User: The target is the IrrE N-terminal-like domain-containing protein from Bacillota.

Target sequence: MFKYTLAATLDEMDREGITVAECPLRSMRCLSLQNGRIVGINTARFDSSAEVRTALIHEDGHFASGAFYLPYSPYQLKAQAEYRADKAAVLKHIPYPELAARLRRGDTLADAAEYFCVTEDFLRKAYALYRDMGYSFGAEEKA

Starting minibinder: FDFNENYEPILLDKIILVDGDDVIVVEIHHTREKASGSEYIVVNFAYYHNGELRRAFYVLLPADASEELIEDTVVIGVTALEMYIEELRQ

In silico complex, binder last:
Amino acid sequence: MFKYTLAATLDEMDREGITVAECPLRSMRCLSLQNGRIVGINTARFDSSAEVRTALIHEDGHFASGAFYLPYSPYQLKAQAEYRADKAAVLKHIPYPELAARLRRGDTLADAAEYFCVTEDFLRKAYALYRDMGYSFGAEEKA
Amino acid sequence: FDFNENYEPILLDKIILVDGDDVIVVEIHHTREKASGSEYIVVNFAYYHNGELRRAFYVLLPADASEELIEDTVVIGVTALEMYIEELRQ
């Protein structure tokens, strides 16, 4: 029984009023229409459920954080919005207590990525993000 | 999207999809905001049932958006409206 699955993510996004539309996209694999609360995705261009889910939770991060930008926004503003979307996605979909517990019992980051159904790259981003926020992993000593 | 007095829109394309009482209209404009000189593509989506507007939204794209990006945007918006219509039919 798996807690973190693509199916569960789709159900949750539906409950949040986000439409996830399977489309034969040509320019991108995944694209959000932000003010319509729509995510278009071409799952045929992905290699795994984890890769699909990672793309979806990133887009969910934009909706959850409100971190959007306009086509003419300066580069730094766009980069800030992408960072905030990823941060929101991590905080929501890779909760620190669960990540910490898995790493403390000996899971590698790859093992944790499998559990959270995300790419290893995204899991590493989550780990780095929590470290930047002052959280500790696996190094905690028992008294 | 509100094309008020601050904008200079030019209609590039209009797509109308009809299935009985259900009508999807997509309008693609190039526009320039007068105050800033900023330019972009606006893709407007509207769904009508028996002539009554039921859902509308828009997407802003860079003025130099590729034809593929514009097409992807249109496909996504239309697909989402078709899903919405199917939900209402149940």

Every structure and outcome here is a computed prediction, untested by experiment.

The first trial changes binder Glu71 to Arg and Ala80 to Glu, both in the helix. What happens?

Expert: The pair is predicted to weaken binding greatly. Originally, Glu71 forms a salt bridge with target Arg26 and Ala80 rests against target Ile38; the variant cannot be placed reliably. Repulsion between the arginines and a charge beside a hydrophobic residue are both plausible causes, but this trial cannot separate them. The starting design remains the incumbent, the best so far.

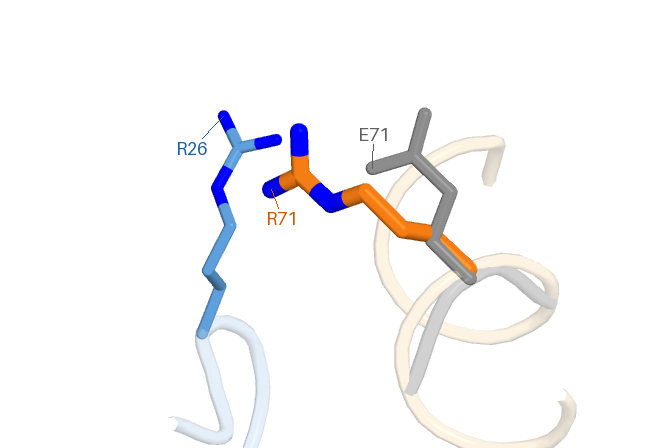
Glu71 to Arg near target Arg26, overlaid on the earlier design's pose, with the old side chain gray, the new one orange and target residues blue. These views use one predicted model apiece and draw its polar contacts as dashes; the discussion ignores those that don't recur across predictions.

User: What about Asp72 to Leu, in the same binder helix?

Expert: The modelled interaction gets much weaker. Asp72 touches target Leu25 and hydrogen bonds to that loop through the backbone of Arg26 and Ser27 and the Ser27 side chain. Leucine's side chain cannot make these bonds, which probably explains why no dependable binding arrangement emerges.

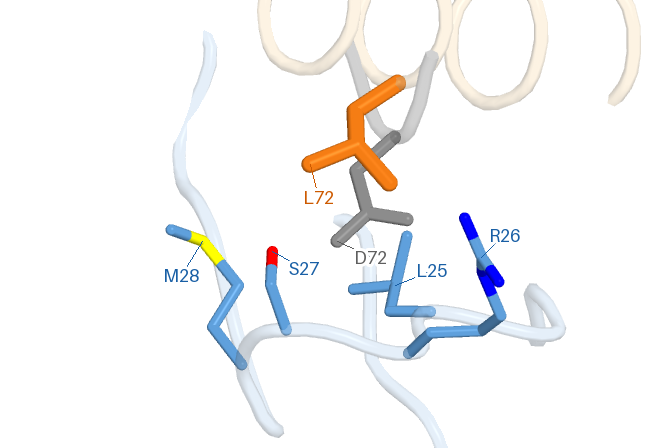
Asp72 to Leu, with target Leu25, Arg26, Ser27 and Met28.

User: How does Tyr40 to Thr, in the binder's third strand, fare?

Expert: Predicted binding is essentially unchanged. Both side chains contact target Tyr72, so the aromatic ring seems dispensable here. The incumbent keeps Tyr40.

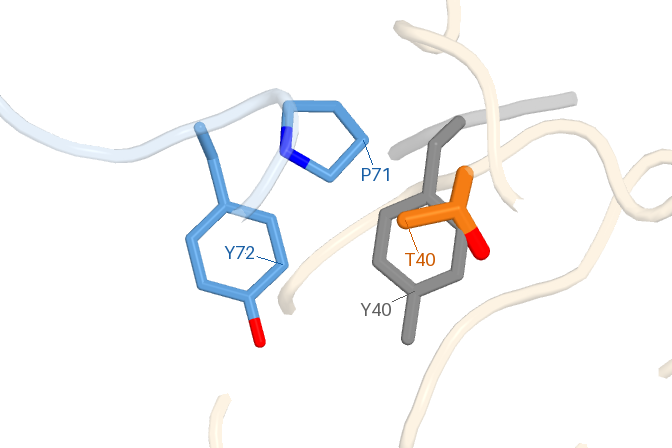
Tyr40 to Thr beside target Pro71 and Tyr72.

User: And Tyr58 to Ile, in its fourth strand?

Expert: This substitution underperforms in silico. The backbone hydrogen bond to target Asn35 survives, but the packing against that residue goes. Among other shifts, binder Arg55 loses its hydrogen bond to target Gly36, and binder Phe57 trades target Ile38 for Asn35. A flat ring may cover the asparagine better than a branched side chain can.

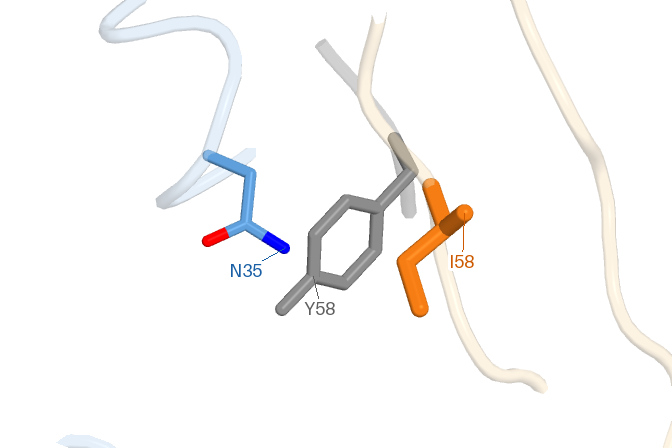
Tyr58 to Ile next to target Asn35.

User: What does binder Asp72 to Tyr do?

Expert: It is strongly disfavored by the calculation. The aspartate's hydrogen bonds to the target loop give way to an uncertain placement of the whole binder. Tyrosine has a hydroxyl, but carries it on a bulky ring that probably cannot stand in for a compact carboxylate.

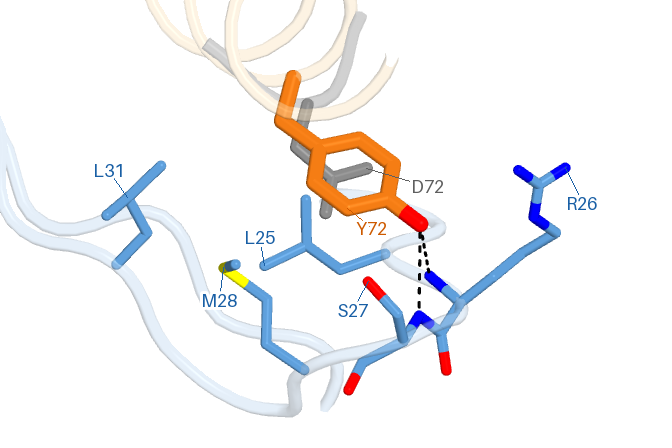
Asp72 to Tyr amid target Leu25, Arg26, Ser27, Met28 and Leu31.

User: Suppose the substitution is binder Glu71 to Trp?

Expert: The variant performs about as well as the incumbent in silico and is not carried forward. Tryptophan lies against target Arg26, where glutamate makes a salt bridge. Aromatic rings often pair well with arginine, so one contact may compensate for the other, or the bridge may contribute little.

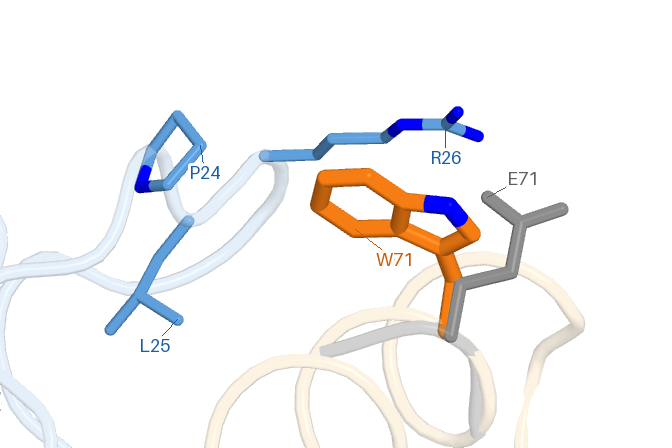
Glu71 to Trp, with target Pro24, Leu25 and Arg26.

User: What follows from Ile76 to Met, in the binder helix?

Expert: It is predicted to impair binding. Ile76 nestles among target Cys23, Leu25, Leu31, Leu33 and Gly40, a largely hydrophobic patch. Methionine retains these contacts except Cys23, and its flexible chain may fill the space less snugly.

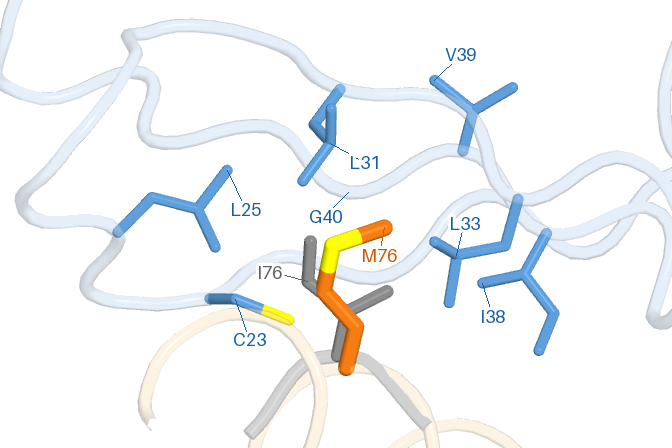
Ile76 to Met among target residues including Cys23, Leu25, Leu31, Leu33 and Gly40.

User: And binder Asp72 to Ala together with Ile76 to Met?

Expert: The combination underperforms badly in silico, leaving no trustworthy complex to inspect. The methionine alone carries a smaller penalty, so removing the aspartate's hydrogen bonds to the target loop probably adds to the damage.

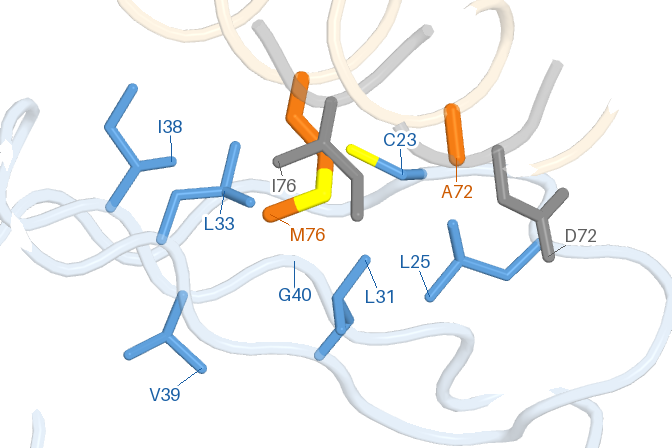
Ile76 to Met and Asp72 to Ala, with target residues including Cys23, Leu25, Leu31 and Leu33.

User: How about Leu69 to Thr, also in the binder helix?

Expert: The modelled interaction stays about as strong, so Leu69 remains. Leucine only grazes target Ser27 and Leu31, whereas threonine hydrogen bonds to Ser27, and contacts around target Tyr72 rearrange. An added hydrogen bond need not help, perhaps because both partners must give up bonds to water.

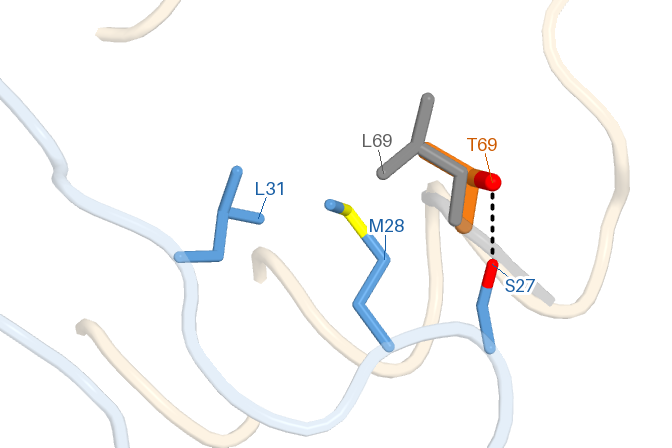
Leu69 to Thr near target Ser27, Met28 and Leu31.

User: What of Leu60 to Lys in the binder's fourth strand, with Glu68 to His in its helix?

Expert: Together they are predicted to weaken binding. Leu60 leans on target Pro71, while lysine finds no lasting partner. Position 68 only brushes target Arg26 and Ser27 with either side chain, though binder Asp72 swaps a hydrogen bond to target Ser27 for one to the Met28 backbone. Lost hydrophobic contact could be responsible, but neither substitution is isolated.

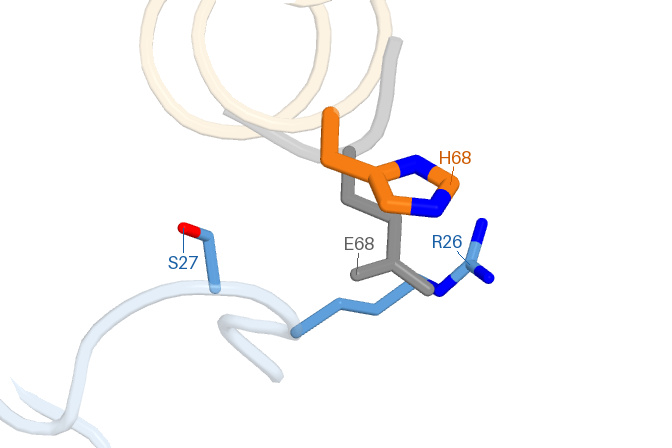
Glu68 to His beside target Arg26 and Ser27.

User: What happens with Ser38 to Ile and Pro62 to Ala, in the binder's third and fourth strands?

Expert: This pair is predicted to strengthen binding greatly, and the variant becomes the incumbent. Binder Ile38 contacts target Tyr72, as the serine does, while position 62 moves from target Pro71 to Tyr72. Binder Glu39 gains a backbone hydrogen bond to that tyrosine, and binder Tyr40 and Phe57 reach target Pro71 and Asn35, respectively.

Isoleucine may offer the ring more hydrophobic surface, and removing proline may let the strand settle, but neither can take sole credit. Those neighboring gains also appear with Leu69 to Thr, so they alone do not explain the result.

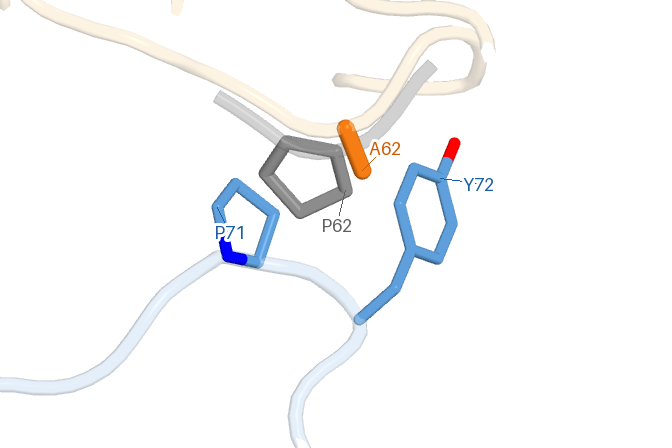
Pro62 to Ala, with target Pro71 and Tyr72.

User: On that incumbent, what does binder Tyr58 to Ser do?

Expert: The modelled interaction becomes far weaker. Like isoleucine, serine preserves the backbone hydrogen bond to target Asn35 but loses the packing against it. The binder's Glu39 bond to target Tyr72 and Phe57 contact with target Ile38 also disappear. The ring may help seat the surrounding strands.

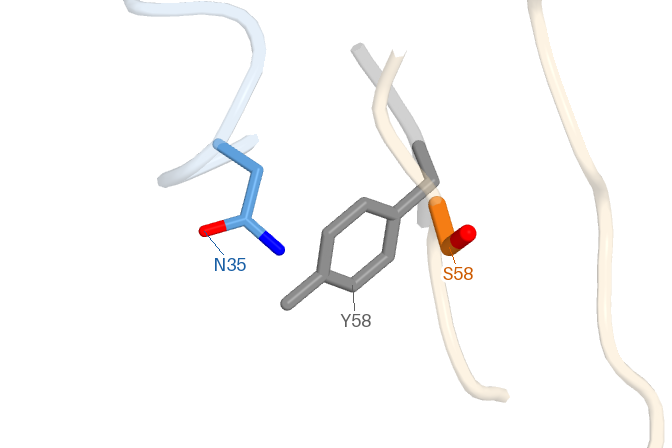
Tyr58 to Ser next to target Asn35.

User: And binder Leu60 to Gln, combined with Met83 to Ile in the helix?

Expert: These substitutions are heavily disfavored by the calculation. Glutamine still touches target Pro71, but the shorter isoleucine scarcely reaches target Thr19 and Ala21, the strand residues that Met83 covers. Binder Tyr58 also loses its packing against target Asn35. Reduced reach at 83, added polarity at 60, or both could be responsible.

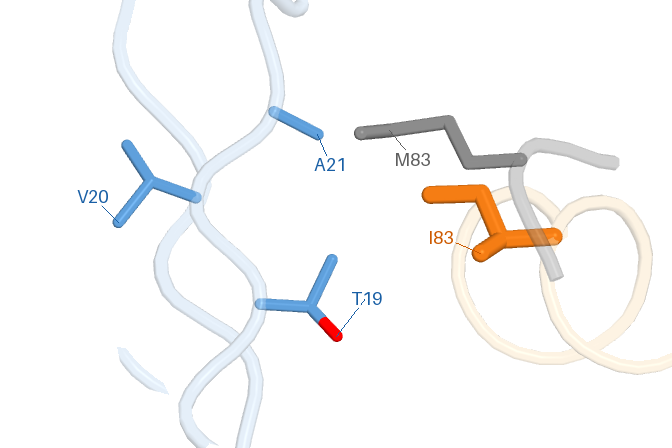
Met83 to Ile facing target Thr19, Val20 and Ala21.

User: How does the trial of binder Asp72 to Phe and Ala80 to Met turn out?

Expert: It is predicted to impair binding severely, and the binder's position becomes uncertain. Phenylalanine cannot reproduce the aspartate's hydrogen bonds, while methionine may crowd target Ile38 where alanine fits. The share due to position 80 is unknown.

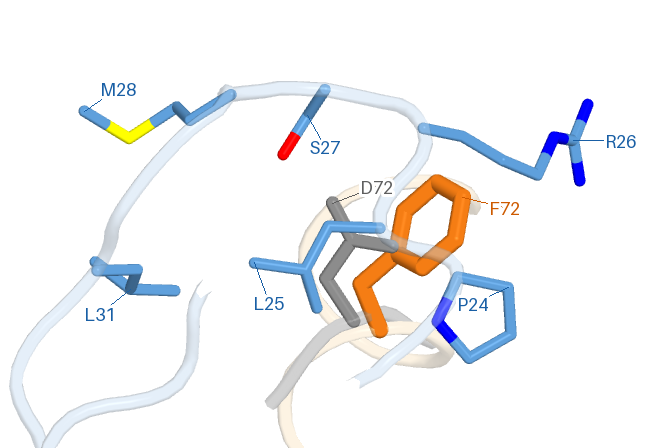
Asp72 to Phe, overlaid on the earlier design's pose, with target Pro24 through Met28 and Leu31.

User: What about binder Asp72 to Lys?

Expert: Lysine underperforms by a wide margin in silico, with no reliable bound arrangement. Aspartate can accept hydrogen bonds from the target loop's backbone, whereas lysine is a long, positive donor. It probably suits neither that backbone nor nearby target Arg26.

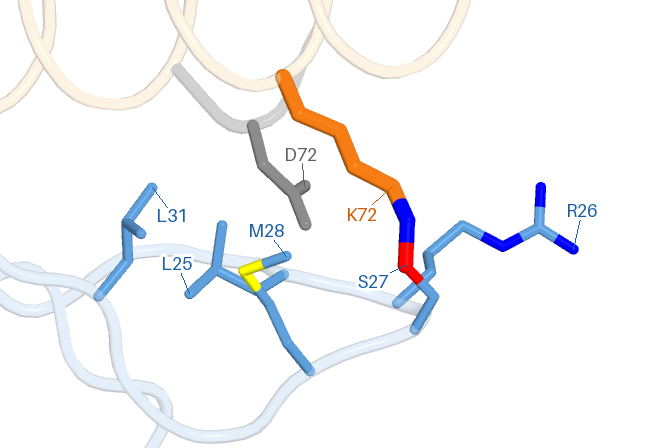
Asp72 to Lys amid target Leu25, Arg26, Ser27, Met28 and Leu31.

User: And Glu87 to Arg, near the end of the binder helix?

Expert: The variant outperforms the incumbent in silico and replaces it. Glu87 puts a negative charge close to Asp14, on a target helix, whereas arginine forms a salt bridge with it. Turning repulsion into attraction is the likely explanation.

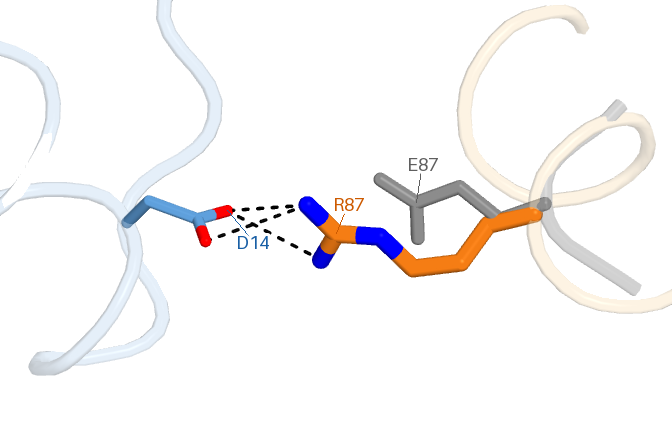
Glu87 to Arg opposite target Asp14.

User: With Arg87 in place, what does binder Ile76 to Leu do?

Expert: It is predicted to weaken binding sharply, so Ile76 stays. Leucine keeps target Leu31, Leu33 and Gly40, but exchanges Leu25 for target Ile38 and Val39. Among other shifts, binder Val75 leaves target Cys23 and binder Phe57 leaves target Ile38. As with methionine, hydrophobicity seems insufficient: isoleucine's branch close to the backbone may determine how the helix sits.

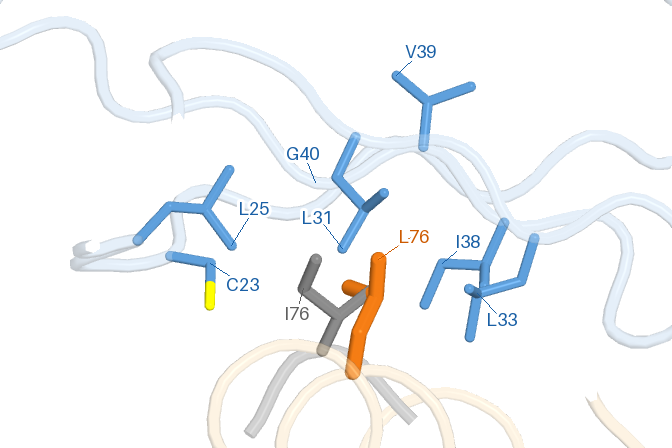
Ile76 to Leu among target Cys23, Leu25, Leu31, Leu33, Ile38, Val39 and Gly40.

User: Which design is best overall?

Expert: The incumbent carrying Ser38 to Ile, Pro62 to Ala and Glu87 to Arg. It far outperforms the start in silico, and its interface is predicted with confidence. That model also shows a backbone hydrogen bond from binder Ala63 to target Tyr72, and a salt bridge from binder Glu68 to target Arg26.

Final sequence: FDFNENYEPILLDKIILVDGDDVIVVEIHHTREKASGIEYIVVNFAYYHNGELRRAFYVLLAADASEELIEDTVVIGVTALEMYIERLRQ

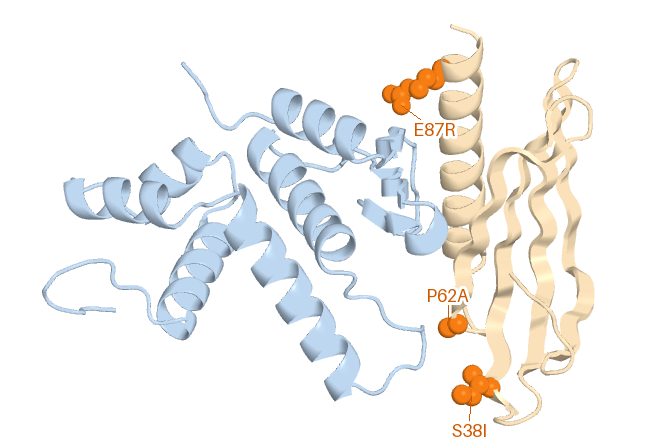
The whole final complex, with the target pale blue, the binder pale orange and side chains that differ from the start as orange spheres.

User: What does this target want from a binder?

Expert: Along the binder helix, the predictions favor aspartate at 72 to hydrogen bond with the target's Arg26 and Ser27 loop, isoleucine at 76 to fit its leucine-rich patch, and arginine at 87 to pair with its Asp14. A small Ala80 and a long, hydrophobic Met83 also appear suitable, though that evidence comes only from paired substitutions.

On the binder strands, they favor an aromatic Tyr58 against target Asn35, and nonpolar side chains around target Pro71 and Tyr72: the binder's Ile38 and Ala62 together, and probably Leu60. Binder positions 40, 69 and 71 each tolerate the one substitution tried there alone.

The calculations argue against replacing binder Asp72, removing the ring at 58, or leaving a negative charge at 87. They also disfavor reshaping the side chain at 76, where even leucine, with exactly the same atoms as isoleucine, is predicted to bind far more weakly.